Fitting a nanobody to the strands of a Devosia VOC family protein

How does a binder grip a surface where oily side chains lie among polar and charged ones? Covering the oily groups releases water, but burying a polar group without a partner costs energy. This is the problem posed by a patch of strands and an adjoining loop on our target, a VOC family protein from Devosia.

The target sequence is: MKLNHANLAVVDVGATIAFFERFLGFTVLANRNDAFAVLDDGHGFVFNLMVPAKGEVVAYSRNFHLGFFVADEAAVRDKHAELTDAGVETGDVQFHKRGPTGSVGFYCMTPGGFLIEVAANL

The starting binder, a nanobody, is: QVQLVETGGGLVQAGGSLRLSCAASGNISSFDFLGWFRQAPGKQRELVAAINKDGRETYADSVKGRFTISRDNTKGSVYLQMNSLKPEDTAVYYCAAGELIDLGDFQLYWGRGTQVTVSS

Here is the predicted structure of the unmutated complex.
């Protein structure tokens, strides 16, 4: 059994699509007027984005995030610079004592109203 | 039920070209997604190229500038022109078509695949 898809109601479907395409390498498989979209990470993970139900407010738990592991610290810092240079609200690159070698990463707010984490094991 | 049949695979020398074709049953202009995936032995299937309903084309970084996706709605066909082939392009290539079915349901249909082998 493998986790292979997720479905989120998001604040701004169109902006979230553009963010995932531009910075995270996702491909749009379908888009119904920026109200419902199906994205693929290029490797078979399917990520669906939808407008909230009428009257529903989109609010995530403060610690909710999607994580992306990248190859190494240089890749983390390169992505951080790319996002910062594009004007994206991006947290500082930080080191954590996670696992036997530690990790390095940062959090970034998406237009969907949820965080992503970009990290690498050291 | 949608059926997809790939043709045009084969053995080719590095630097060569191949054109893959995918014949689809039904009206391909109605699909939200038409694309090509590939899978090399022991690797995950990966997206190679896609074309959406609006004609927007997307390519994996590893094939940009070398591969071109196209469609012919009249013939019900999707094509992948592969130029400047490298041994690393060796894989089974799958045609895929996807459509939104009501209320957030997305159905993806797959062909059986065609082998592409690039010799050095």
């Amino acid at each position: 059994m493998k986790l292979n898809h997720a479905n989120l109601a998001v604040v701004d479907v169109g902006a979230t699509i553009a963010f995932f395409e531009r910075f995270l390498g996702f491909t749009v498989l379908a888009n119904r007027n920026d109200a419902f979209a199906v994205l693929d990470d290029g490797h078979g993970f399917v990520f669906n984005l939808m407008v909230p139900a009428k009257g529903e407010v989109v609010a995530y738990s403060r610690n909710f995030h999607l994580g992306f592991f990248v190859a190494d610290e240089a890749a983390v810092r390169d992505k951080h610079a790319e996002l910062t240079d594009a004007g994206v609200e991006t947290g500082d690159v930080q080191f954590h004592k996670r696992g036997p070698t530690g990790s390095v990463g940062f959090y970034c707010m998406t237009p969907g109203g949820f965080l992503i984490e970009v990290a690498a094991n050291l | 039920q949608v059926q997809l049949v790939e043709t045009g695979g084969g053995l080719v020398q590095a630097g060569g070209s191949l054109r893959l074709s995918c014949a689809a049953s039904g009206n391909i202009s109605s699909f939200d997604f038409l694309g090509w995936f590939r899978q090399a032995p022991g690797k995950q299937r990966e997206l190679v190229a896609a074309i959406n309903k609006d004609g927007r084309e997307t390519y994996a970084d590893s094939v940009k500038g070398r591969f071109t996706i196209s469609r012919d709605n009249t013939k019900g066909s999707v094509y992948l022109q592969m130029n400047s082939l490298k041994p690393e392009d060796t894989a089974v290539y799958y045609c895929a078509a996807g459509e939104l079915i009501d209320l957030g349901d997305f159905q993806l249909y797959w062909g059986r695949g065609t082998q592409v082998t690039v010799s050095s």

Residues are numbered sequentially along each chain, not by an antibody scheme. Every structure and outcome here is predicted, and none rests on measurement.

The binder's G104, in the CDR3 loop, only grazes target F36 and N48. Could G104S weaken the interaction? Unlikely; predicted binding stays similar. Serine just brushes F36, apparently adding little surface, and the starting design remains the running best.

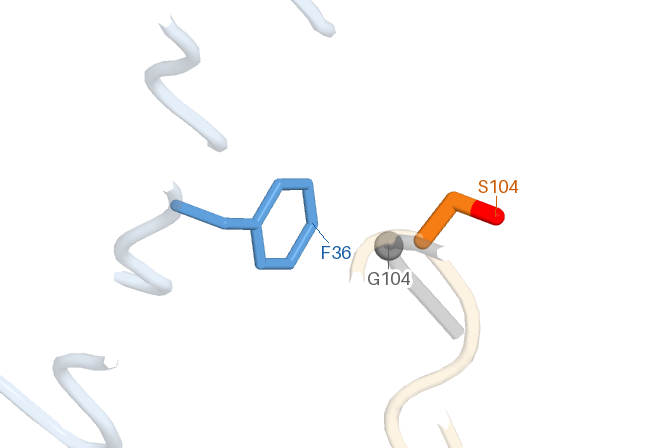
G104S beside target F36, with the old side chain gray, the new one orange and target residues blue. Each close-up shows one of several predicted models, with close polar atoms joined by dashes; only those that persist from model to model count as bonds in the text.

Is G104K, at that same lightly touching glycine, an improvement or a regression? Neither; it is predicted to perform on par. Lysine finds no lasting partner, though binder L100 gains a backbone hydrogen bond to target R32. The long side chain may simply stay in water. We keep glycine.

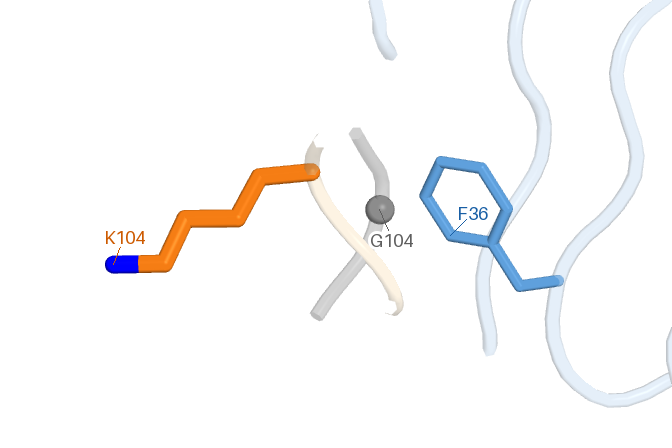
G104K with target F36.

Also in CDR3, L100 rests against target A30, R32 and F36. If we introduce L100P, should we expect the binder to improve? No, expect a decline. No reliable bound arrangement emerges. Proline shortens the side chain and constrains the backbone, and either could disturb the fit, so leucine stays.

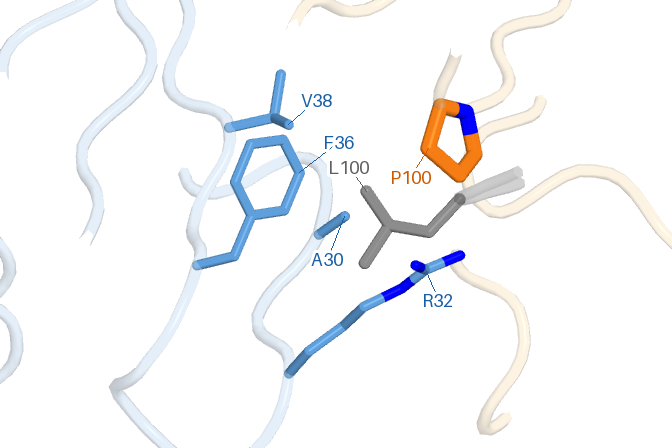
L100P with target A30, R32, F36 and V38.

In CDR2, the binder's T58 lies against target T27, while G104 still skims F36 and N48. Is it worth making T58H and G104P together? Probably, yes; a gain in binding is predicted. Histidine keeps the T27 contact, proline settles against F36, and binder N52 gains a hydrogen bond to the backbone of target V28. Proline may supply a nonpolar surface and steady the loop, but neither substitution is tested alone, so neither can claim the credit. Both enter the running best.

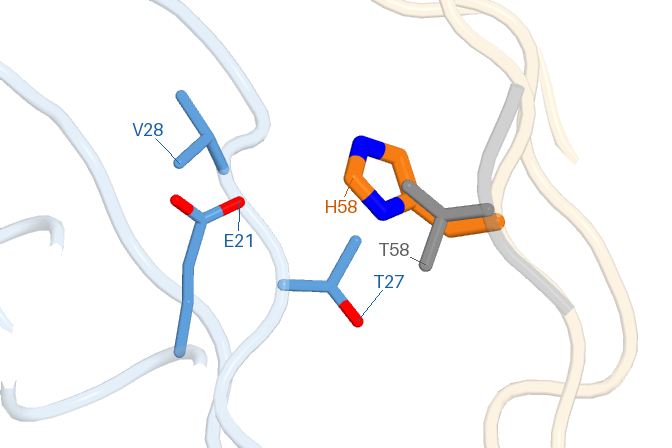
T58H with target E21, T27 and V28.

Now H58 touches T27, and the binder's F106, in CDR3, covers target L29, A30 and V38. Is combining H58S with F106R likely to be harmful? Yes, predicted binding falls sharply, and the complex cannot be modelled with confidence. A charge on that oily patch is a plausible cause, but the smaller side chain at 58 may also matter. Both are dropped.

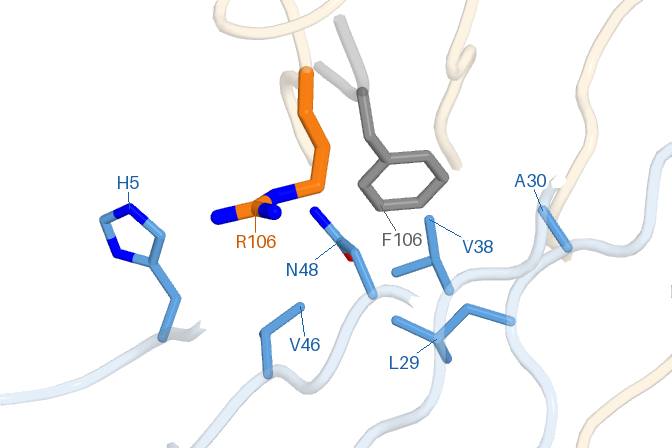
F106R with target H5, L29, A30, V38, V46 and N48.

Return to L100, on target A30, R32 and F36. Could L100I weaken the interaction? Unlikely; it is predicted to strengthen it. Isoleucine touches the same residues, while the N52 hydrogen bond and F106's contact with A30 disappear. These contacts do not explain the gain, though branching nearer the backbone may suit the loop. I100 joins the running best.

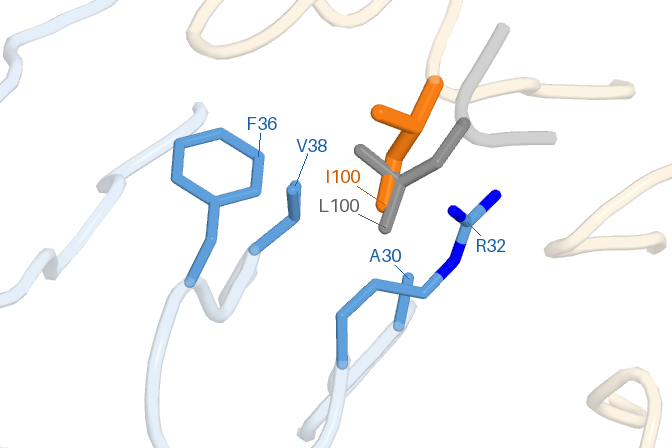
L100I with target A30, R32, F36 and V38.

In CDR1, the binder's F33 leans on target L29. Is F33R an improvement or a regression? A large predicted regression, with no trustworthy placement of the binder. A leucine neighbor offers arginine's charge nothing to replace the water it would lose, which may be part of the trouble. F33 stays.

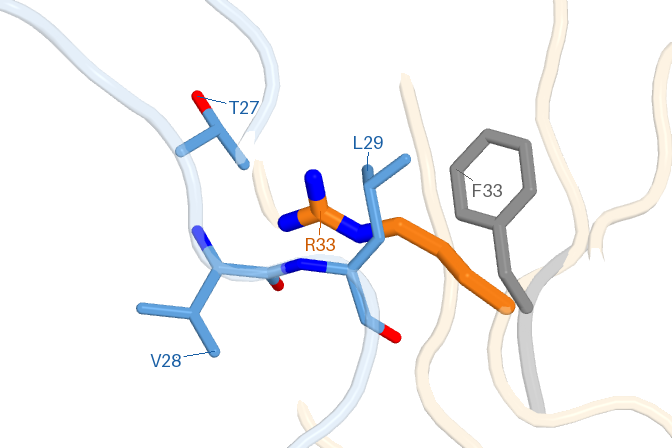
F33R laid onto the earlier design's pose, with target T27, V28 and L29.

Binder F106 now contacts target L29 and V38. If we introduce F106Q, should we expect improvement? No, expect a decline. Glutamine makes a hydrogen bond to target N48, and binder I100 reaches V38, but the ring's contacts go, as does that between binder D32 and target A30. One hydrogen bond seemingly cannot repay the lost nonpolar cover. The running best is unchanged.

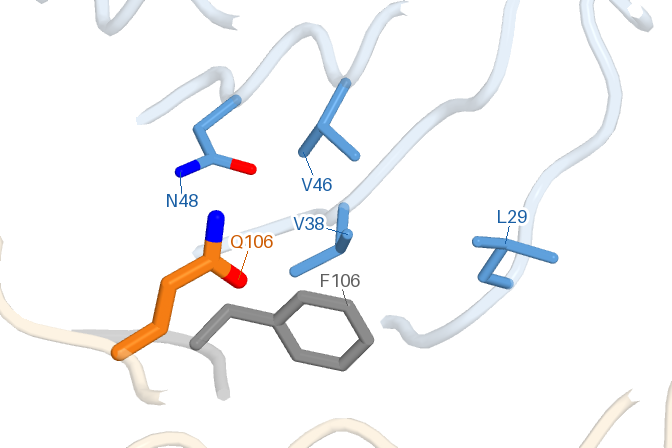
F106Q with target L29, V38, V46 and N48.

Farther along CDR3, L108 makes only glancing contact with target V46. Is L108E worth making? Probably not; binding is predicted to fall. Glutamate grazes L29 and V46, binder N52 gains hydrogen bonds to the backbone of V28 and L29, and F106 regains A30. Meanwhile the nanobody's framework loses its contacts from F37 to target D40 and from Q44 and R45 to target H43. A charge near oily residues may shift the whole binder, so we keep leucine.

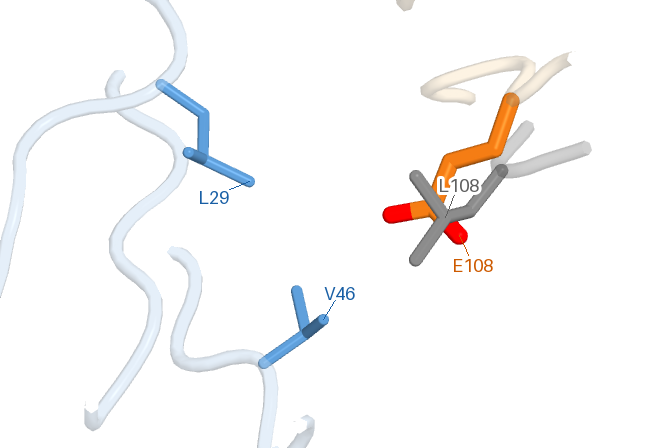
L108E with target L29 and V46.

The binder's D32, in CDR1, touches target A30 and forms a salt bridge with target R32. Is D32Y likely to be harmful? Yes, a large loss is predicted, and no dependable complex results. Tyrosine cannot supply the negative charge, and its bulk may also crowd the site. Aspartate stays.

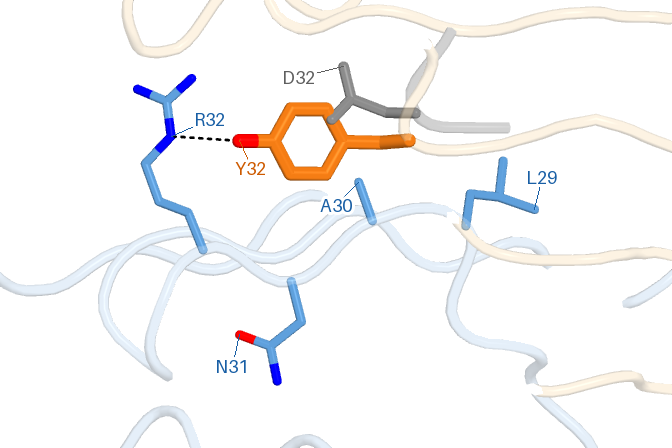
D32Y with target L29, A30, N31 and R32.

Consider F33 again, against target L29. Could F33L weaken the interaction? Yes, it is predicted to weaken it greatly, leaving the binder's position uncertain. Leucine is nonpolar too, so oiliness alone seems insufficient; the ring's size or flatness may matter. We retain phenylalanine.

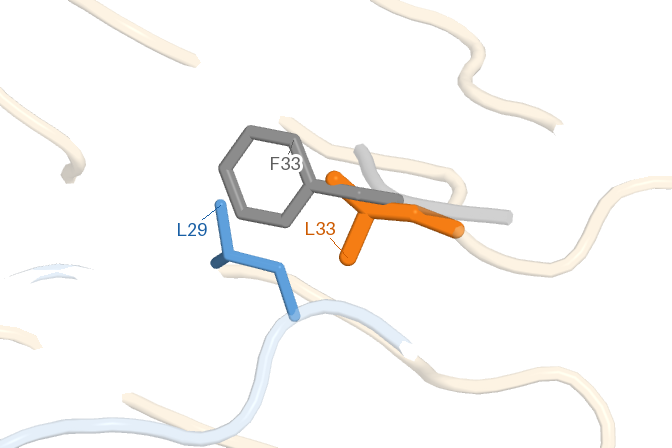
F33L with target L29.

Binder I100 sits against target A30, R32 and F36. Is I100D an improvement or a regression? A steep predicted regression, without a credible bound structure. Aspartate might seem a partner for R32, but this position probably needs to cover A30 and F36 with hydrocarbon. I100 remains.

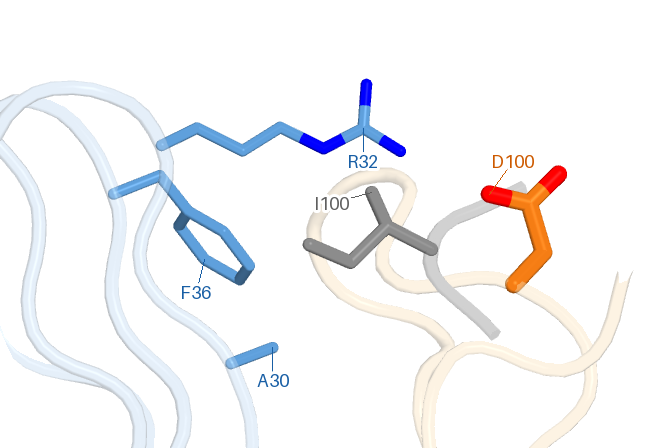
I100D with target A30, R32 and F36.

Back to F106, on target L29 and V38. If we introduce F106I, should we expect improvement? Yes, improvement is expected. Isoleucine nestles against F36 and V38. Binder F33 and I100 now also reach V38, and framework L47 meets target D40, although D32 loses A30. A smaller side chain that is still nonpolar may let its neighbors close in. This becomes the running best.

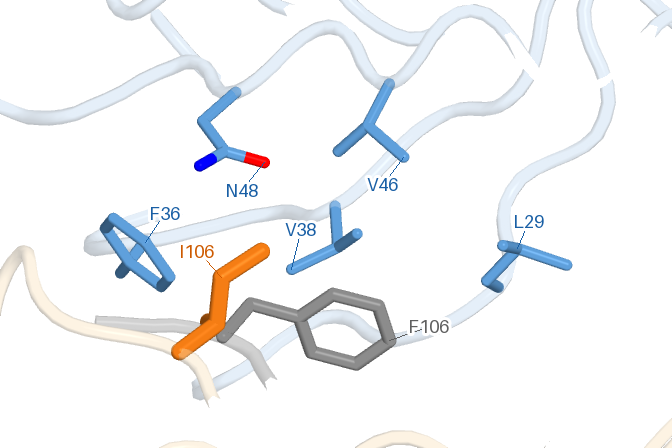
F106I with target L29, F36, V38, V46 and N48.

Binder F33 now spans target L29 and V38. Is F33M worth making? Probably not; predicted binding drops steeply, and no convincing complex forms. Flexible methionine fares like leucine and arginine, which suggests that the rigid aromatic ring is what counts. F33 is kept.

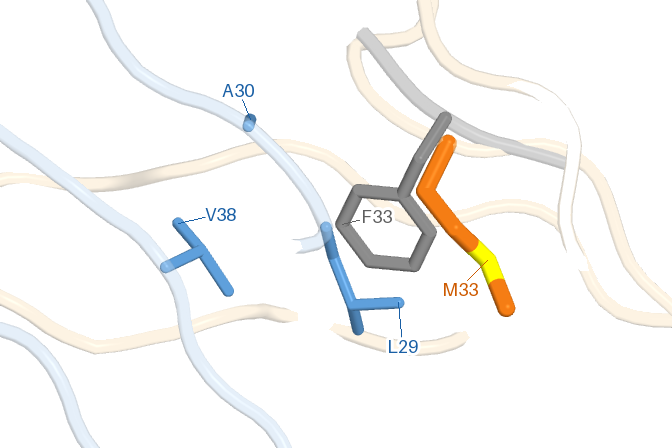
F33M laid onto the earlier design's pose, with target L29, A30 and V38.

In CDR3, the binder's L103 presses on target F36. Is L103V likely to be harmful? No, it is predicted to be beneficial. Valine keeps the same partner, so the contacts give no clear reason, though a compact side chain may fit more easily. V103 is carried forward.

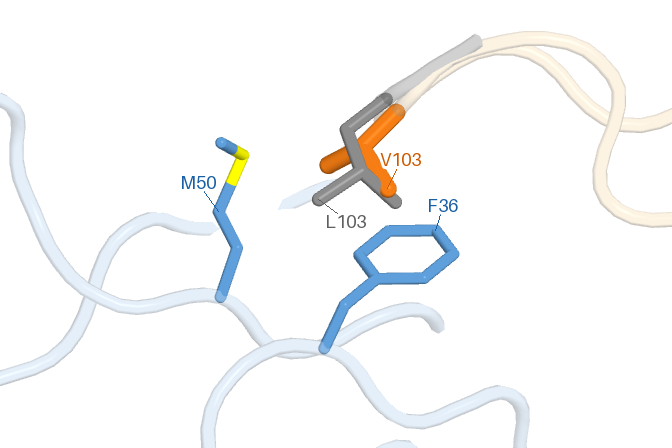
L103V with target F36 and M50.

This design is the overall best. It carries T58H, L100I, L103V, G104P and F106I, has a confidently modelled interface, and is predicted to bind far better than the start.

Its sequence is: QVQLVETGGGLVQAGGSLRLSCAASGNISSFDFLGWFRQAPGKQRELVAAINKDGREHYADSVKGRFTISRDNTKGSVYLQMNSLKPEDTAVYYCAAGEIIDVPDIQLYWGRGTQVTVSS

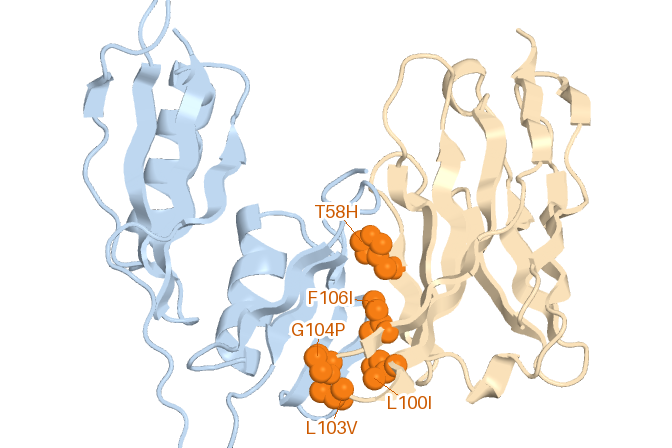
The final complex, with the target pale blue, the binder pale orange and side chains that differ from the start as orange spheres.

So what does this target want? The predictions favor compact nonpolar side chains around its F36 and V38: branched ones at binder positions 100, 103 and 106. They favor phenylalanine at binder 33, over target L29 and V38, and aspartate at binder 32, opposite target R32. P104, which lies against target N7, F36 and M50, and H58, which hydrogen bonds to target T27, are supported only as a pair. In the model, the framework holds the target's D40 and G42 to G44 loop through F37, Q44, R45 and L47, none of which is varied here.

The predictions argue against proline or aspartate at 100, a polar side chain at 106, glutamate at 108, tyrosine at 32, and giving up the ring at 33, even for another oily residue. Above all, they favor closely fitted nonpolar cover over an extra hydrogen bond gained at its expense.